The binder in this study is modelled against a patch of loops on the surface of ribonuclease T1, a fungal enzyme that cuts RNA. It is a 63-residue minibinder with two helices. All structures and outcomes here come from computation, and no affinity has been measured.

Target sequence: MQFTALFLSLVAVASAAPTELLSRDATTCGTVYYSASQVDSASQAACQYVQNGGTAGGSTYPHKYNNYEGFDFPVNGPYYEFPIKSGGAYTGGSPGADRVVINGNCDEAGVITHRGASGNNFVGCSGTS

Starting binder: QPMTEEQLEDELEFQLHMQSLERRLREAEKNPENAKEAESLRRRMEKARAVHEKNLAAAAAAQ

Here is the predicted structure of the unmutated complex.
């Protein structure tokens, strides 16, 4: 008696999650802490909108950030700002005070905030200068 | 080449940013005790001009 069982091994090609290669550290905007994962999640959401030419809900975000504050970002522009929120990715509504900044290649440039700034200006969150 | 609508919006944003800094600089210059703040505001204005010039050059190269 010969039992020929063809076992088709489904090799799941697991794409390595980029969590080991996070492009940004954790940051603090005023008194509000964001983990590296929160920064990366906000930046990835911004990237999808920039790549698709859209905005979150009925908002104006992401949109071009001209960097007139003169932050010394480690990557070249053009830049785009997008809200970062503690409760999860921004999908519309009140943007709050805090922003991730990415470039057109979706590189993470920095994190900036209205907290402690005058008017509509930004200051850097920790690690952005 | 005529300026695009986006370039005109960028110019307005730049001018408003400079206006805000100029107003703060004039206020700081009223009191010699604010000399460090006045110098910081002058440096921020110079930096904003340099950024605006870079942005204008990039836009011209793309046309």
């Amino acid at each position: 008696m010969q039992f020929t069982a063809l076992f088709l091994s489904l090799v799941a090609v697991a794409s390595a999650a980029p969590t080991e290669l996070l492009s940004r550290d954790a940051t603090t905007c005023g008194t509000v802490y964001y983990s590296a994962s929160q920064v990366d999640s906000a930046s990835q959401a911004a990237c999808q909108y920039v790549q698709n030419g859209g905005t979150a809900g009925g908002s104006t975000y992401p949109h071009k950030y001209n960097n007139y504050e003169g932050f010394d970002f480690p990557v070249n522009g053009p830049y785009y700002e997008f809200p970062i929120k503690s409760g999860g990715a921004y999908t519309g509504g009140s943007p709050g005070a805090d922003r991730v900044v990415i470039n057109g290649n979706c590189d993470e440039a920095g994190v900036i905030t209205h907290r402690g700034a005058s008017g509509n200006n930004f200051v850097g969150c920790s690690g952005t200068s | 080449q005529p300026m695009t609508e986006e370039q005109l919006e960028d110019e307005l944003e730049f001018q408003l940013h400079m206006q805000s800094l100029e107003r703060r600089l004039r206020e700081a210059e009223k009191n010699p005790e604010n000399a460090k703040e006045a110098e910081s505001l002058r440096r921020r204005m110079e930096k904003a001009r340099a950024v605006h010039e870079k942005n204008l050059a990039a836009a011209a190269a793309a046309q």

Each mutant is made from the running best and compared with it. At first that is the starting design, which the prediction cannot place reliably on the target. Replacements are always in the binder.

## Position 14

What does leucine do in place of Phe14, on the first helix? The mutant is predicted to bind worse. It trades an aromatic ring for a smaller branched side chain, but neither version docks reliably, so contacts offer no explanation.

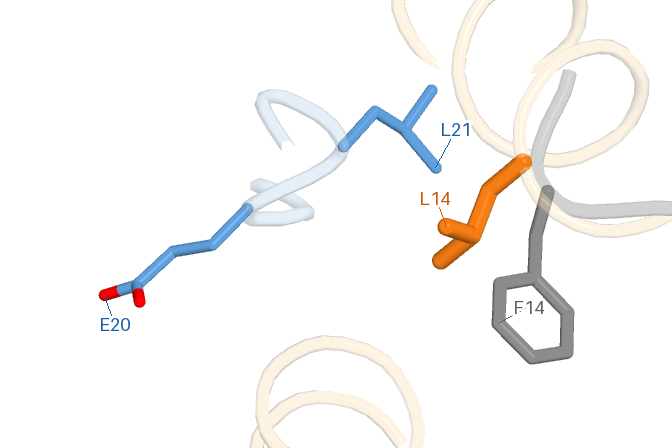
Leucine in place of Phe14 near target Glu20 and Leu21, with the old binder laid onto the new pose (old side chain gray, new one orange, target residues blue). Throughout, dashed lines are the polar contacts of just the one model drawn; the text follows the consensus of the predictions, so the two can differ.

## Positions 13 and 14

What about leucine in place of Glu13 together with tyrosine in place of Phe14? Predicted affinity is lower. The pair removes a charge and adds a hydroxyl, but docking remains uncertain and neither change can be singled out.

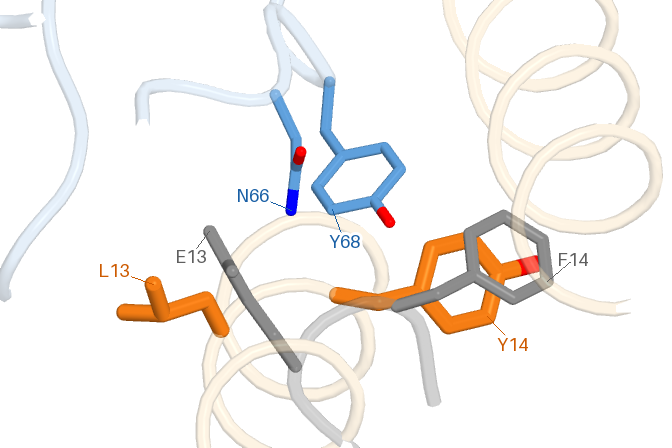
Leucine in place of Glu13 and tyrosine in place of Phe14, with target Asn66 and Tyr68.

## Position 47

Does histidine in place of Lys47, on the second helix, make a difference? The prediction is about level. Swapping the flexible cation for a mostly neutral ring leaves the binder's placement unresolved, and Lys47 stays.

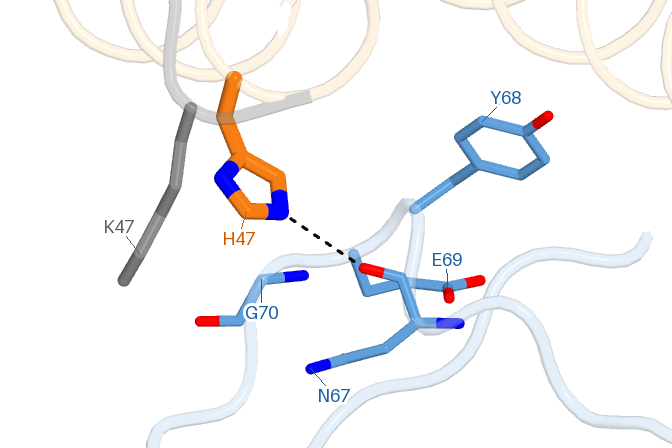
Histidine in place of Lys47, with target Asn67, Tyr68, Glu69 and Gly70.

## Position 10

How does tyrosine fare in place of Asp10, on the first helix? It comes out behind in the prediction. A small acid becomes a bulky ring, though there are no dependable contacts to show why that matters.

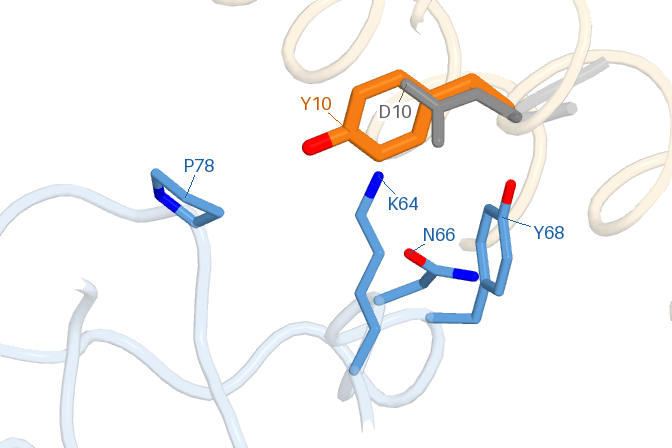
Tyrosine in place of Asp10 near target Lys64, Asn66 and Tyr68, with the old binder laid onto the new pose.

## Positions 6, 24 and 44

What follows from lysine in place of Glu6, histidine in place of Arg24 and proline in place of Arg44? This mutant ranks lower. Proline can disrupt the middle of a helix, but with simultaneous changes and no settled placement, the cause is unknown.

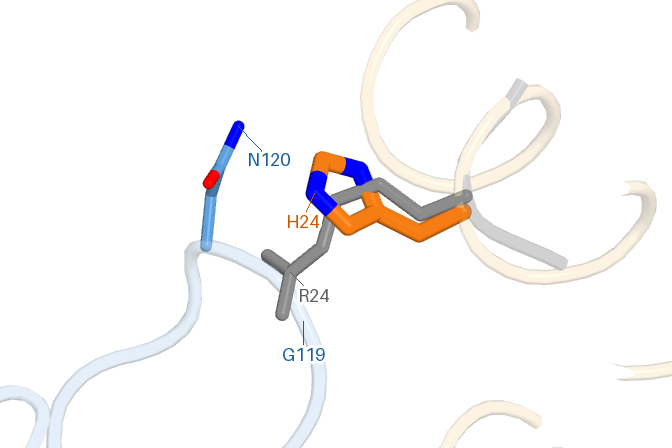
Histidine in place of Arg24 near target Gly119 and Asn120, with the old binder laid onto the new pose.

## Position 52

And asparagine in place of His52, on the second helix? The mutant is predicted to bind better and becomes the running best. The binder now has a credible position, with Asn52 resting against the target's Tyr68. The smaller amide may leave room for that ring.

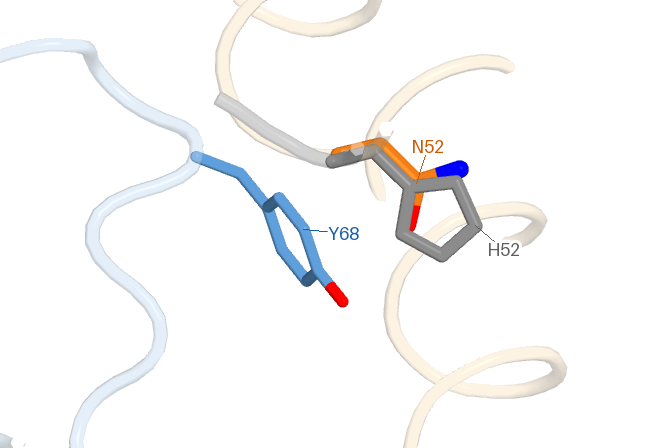
Asparagine in place of His52, with target Tyr68.

## Positions 10 and 24

What happens with asparagine in place of Asp10 and tyrosine in place of Arg24? Predicted affinity is far lower. In the running best, Asp10 forms a salt bridge with target Lys64, a hydrogen bond to Asn66 and a backbone hydrogen bond with Tyr68, while Arg24 hydrogen-bonds to target Ser118. The mutant no longer docks reliably, and either replacement could be responsible.

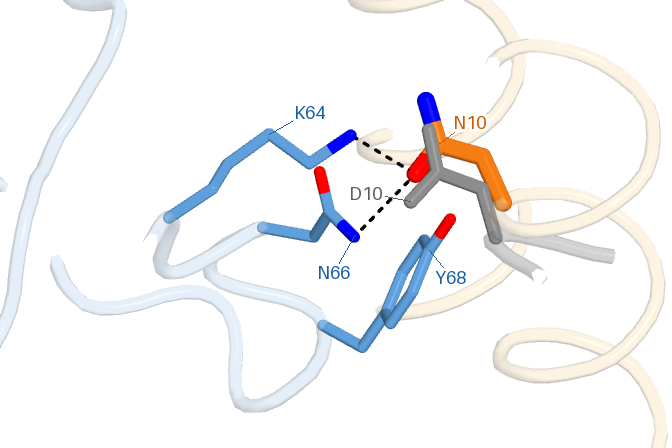
Asparagine in place of Asp10, with target Lys64, Asn66 and Tyr68.

## Position 10 by itself

What does asparagine in place of Asp10 do alone? It too is predicted to bind far more weakly, and its placement is again uncertain. Asparagine has nearly the shape of aspartate but no charge, which suggests that the carboxylate facing target Lys64 and Asn66 anchors the binder.

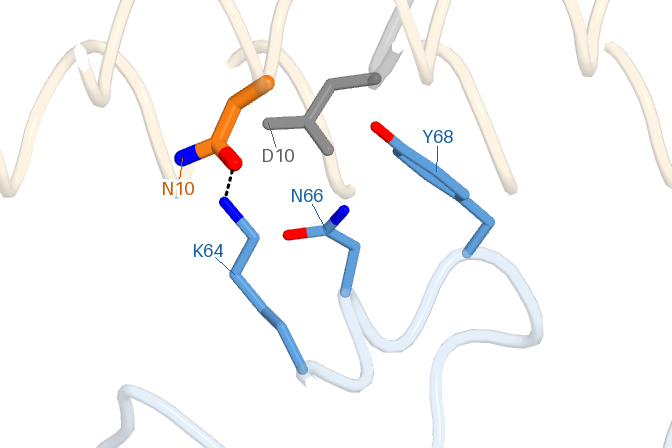
Asparagine alone in place of Asp10, with target Lys64, Asn66 and Tyr68.

## Position 13

How does the first helix respond to tyrosine in place of Glu13? The mutant comes out far behind in the prediction. Glu13 hydrogen-bonds to target Asn66 and lies against Tyr68, whereas the mutant finds no dependable position. A rigid ring probably cannot copy glutamate's combination of flexible stem and polar tip.

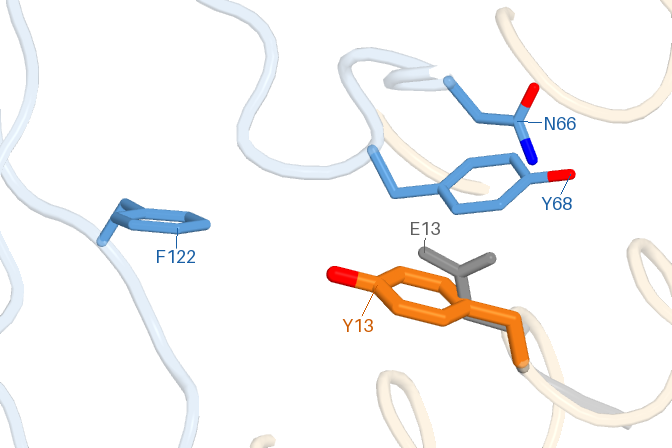
Tyrosine in place of Glu13, with target Asn66, Tyr68 and Phe122.

## Position 17

One turn along, what comes of phenylalanine in place of His17? Predicted affinity is higher, making this the running best. Histidine touches target Tyr68, and phenylalanine keeps that contact while also reaching Glu69. The larger, nonpolar ring probably covers this surface more fully.

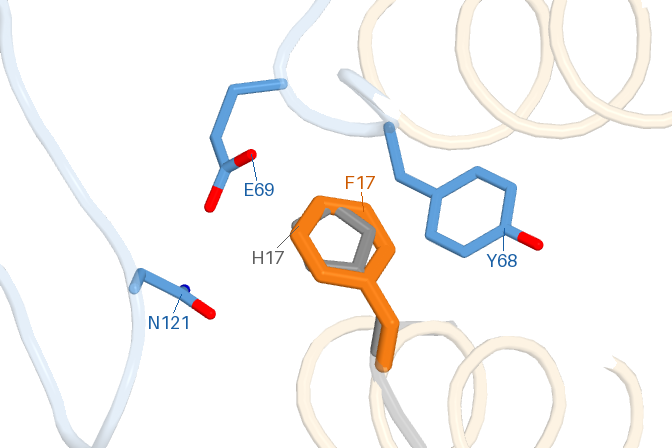
Phenylalanine in place of His17, with target Tyr68, Glu69 and Asn121.

## Positions 7 and 60

What is the effect of methionine in place of Gln7 and tyrosine in place of Ala60, near opposite ends of the binder? The mutant ranks higher, and both are carried forward. Neither position holds a lasting contact with the target before or after, so the interface does not explain the gain.

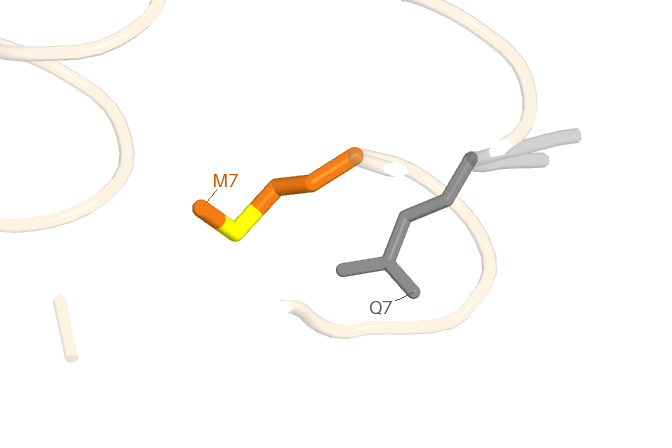
Methionine in place of Gln7, with no target residue close enough to draw.

## Position 6

Does alanine in place of Glu6, early in the first helix, change anything? The mutant is predicted to bind more weakly. Glu6 forms a salt bridge with target Lys64, while the short, neutral alanine makes no persistent contact. Losing that charge pair is the likely cost.

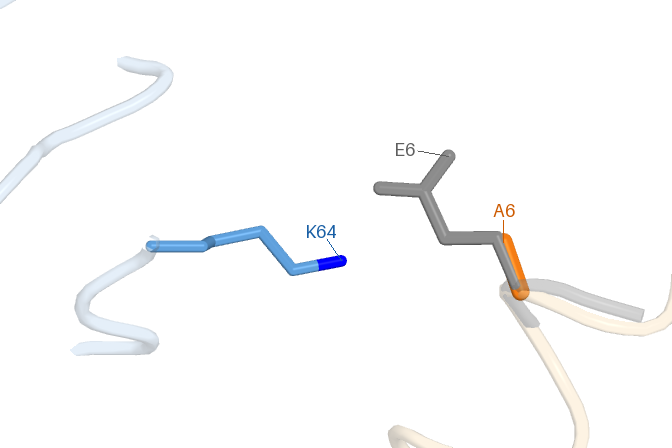
Alanine in place of Glu6, with target Lys64.

## Positions 5, 8 and 44

How about proline in place of Glu5, lysine in place of Leu8 and glutamine in place of Arg44? The mutant is predicted to bind more tightly and becomes the running best. Positions 5 and 8 stay clear of the target, and Gln44 gives up arginine's faint brush with target Asn121. Proline often suits the start of a helix, but the contacts do not account for the result, and no single replacement can take the credit.

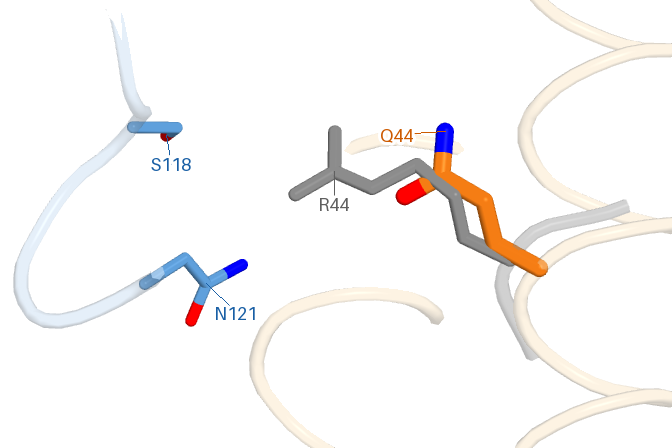
Glutamine in place of Arg44, with target Ser118 and Asn121.

## Positions 48 and 55

What do glutamate in place of Ala48 and serine in place of Asn55 do on the second helix? The mutant is predicted to bind far worse. Ala48 sits against target Tyr68 and Asn55 hydrogen-bonds to the backbone of target Asn66, but the mutant cannot be placed reliably. Glutamate may crowd the ring, serine may fall short of the backbone, or both.

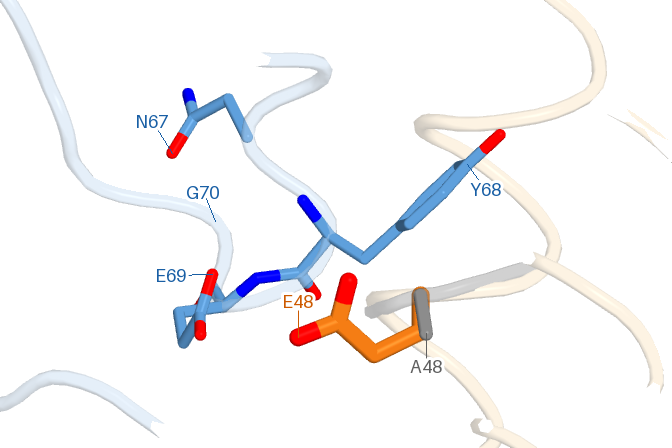
Glutamate in place of Ala48 near target Asn67, Tyr68, Glu69 and Gly70, with the mutant laid onto the earlier design's pose.

## A hydroxyl at position 17

How does tyrosine compare in place of Phe17? It ranks lower. In the running best, Phe17 lies against target Tyr68, Glu69 and Asn121. Tyrosine keeps only Tyr68, and the binder's Ala48 loses its own contact with that residue. The added hydroxyl seems to disturb a close fit.

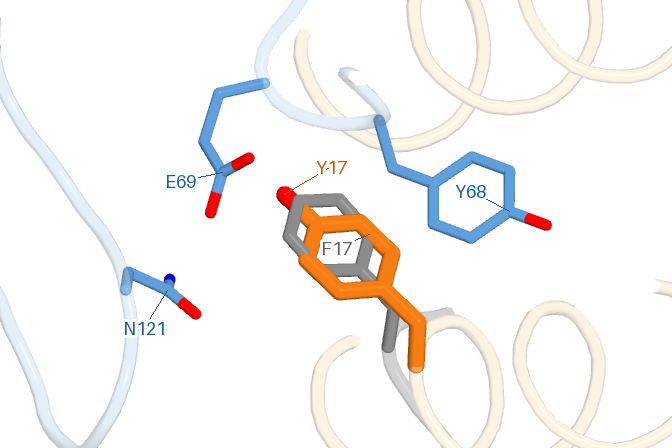
Tyrosine in place of Phe17, with target Tyr68, Glu69 and Asn121.

## A longer amide at position 52

What does glutamine bring in place of Asn52? Predicted affinity is lower. Glutamine still rests against target Tyr68 and even adds a hydrogen bond to it. Since both glutamine and histidine trail asparagine, a compact side chain may matter more here than an extra bond.

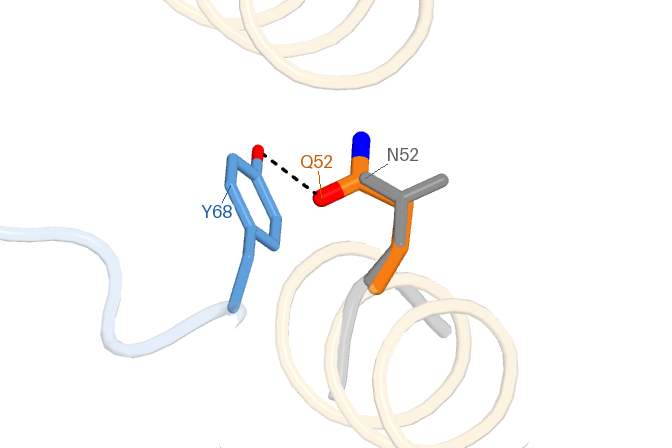
Glutamine in place of Asn52, with target Tyr68.

## Position 9

What happens when lysine in place of Glu9 reverses a charge on the first helix? The prediction is essentially unchanged, and Glu9 stays. Neither side chain steadily touches the target, which fits the result. Elsewhere, the binder's Arg24 gains a hydrogen bond to target Ser118, with no evident benefit.

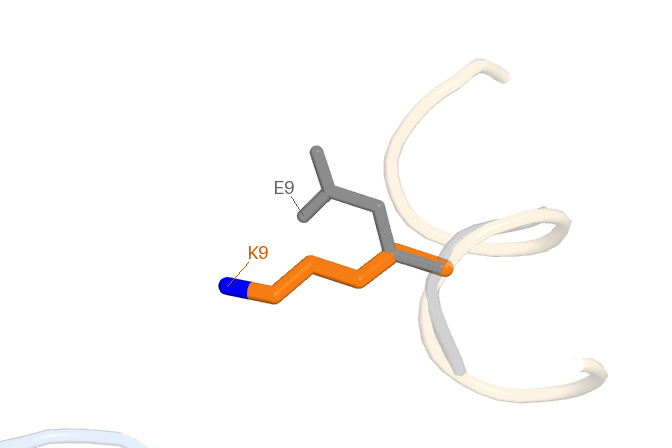
Lysine in place of Glu9, with no target residue close enough to draw.

## Positions 6 and 14

How does the binder fare with tyrosine in place of Glu6 and tyrosine in place of Phe14? It ranks far lower. Tyr6 loses the salt bridge to target Lys64, while Tyr14 touches target Tyr68 just as phenylalanine does. The alanine mutant suggests that losing Glu6 contributes, but the new hydroxyl at position 14 may also carry a cost.

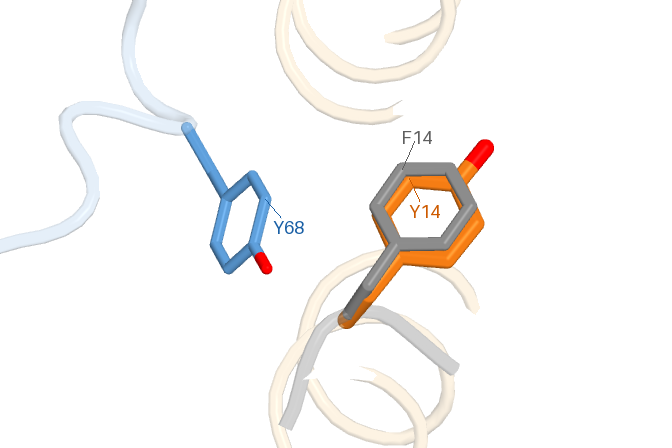
Tyrosine in place of Phe14, with target Tyr68.

## A charge at position 17

What about lysine in place of Phe17? The mutant comes out behind in the prediction. Lysine keeps contact with target Tyr68, forms a salt bridge with Glu69 and hydrogen-bonds to Asn121, while the binder's Arg24 shifts from resting on Ser118 to hydrogen-bonding with it. These polar bonds compete with water and apparently fail to make up for the lost ring, consistent with phenylalanine also leading histidine and tyrosine.

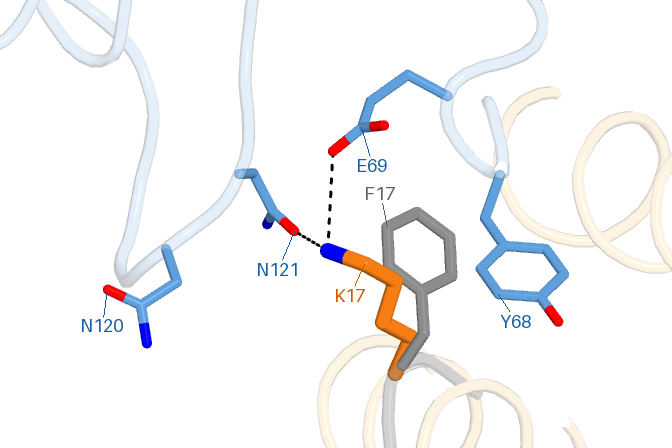
Lysine in place of Phe17, with target Tyr68, Glu69, Asn120 and Asn121.

## The resulting design

The best design overall carries Pro5, Met7, Lys8, Phe17, Gln44, Asn52 and Tyr60. It is predicted to bind far better than the start, with a confidently modelled interface.

Its sequence: QPMTPEMKEDELEFQLFMQSLERRLREAEKNPENAKEAESLRRQMEKARAVNEKNLAAAYAAQ

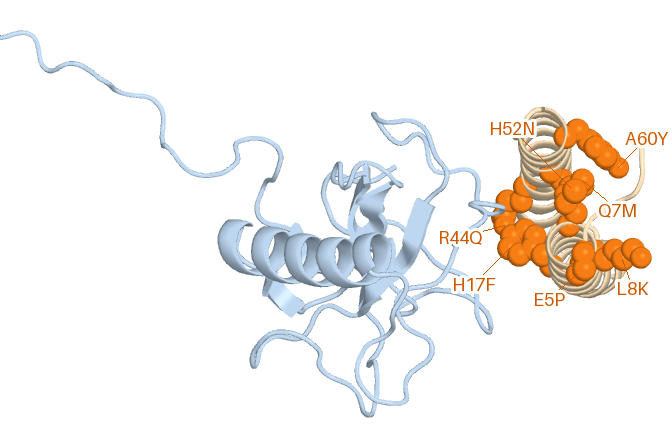
The whole final complex, with the target pale blue, the binder pale orange and side chains that differ from the start as orange spheres.

## What this target asks of a binder

The predictions favor a binder that surrounds the target's Tyr68. From the first helix, Glu13, Phe14 and Phe17 lie against it, with a nonpolar ring preferred at position 17, where it also covers target Glu69 and Asn121. From the second helix come Ala48, Val51 and Asn52, with the short amide preferred at position 52.

They also favor acids facing target Lys64, at binder position 6 and especially position 10. Target Asn66 takes hydrogen bonds from the binder's Asp10 and Glu13 and, through its backbone, from Asn55. The binder's Arg24 and Lys47 rest on target Ser118 and Gly70, though neither is shown to be essential.

The changes to avoid, according to the predictions, are removing the acids at positions 6, 10 and 13, putting a polar side chain at 17 or a larger one at 52, and combining glutamate at 48 with serine at 55. On this surface, an added hydrogen bond or salt bridge does not by itself raise predicted affinity.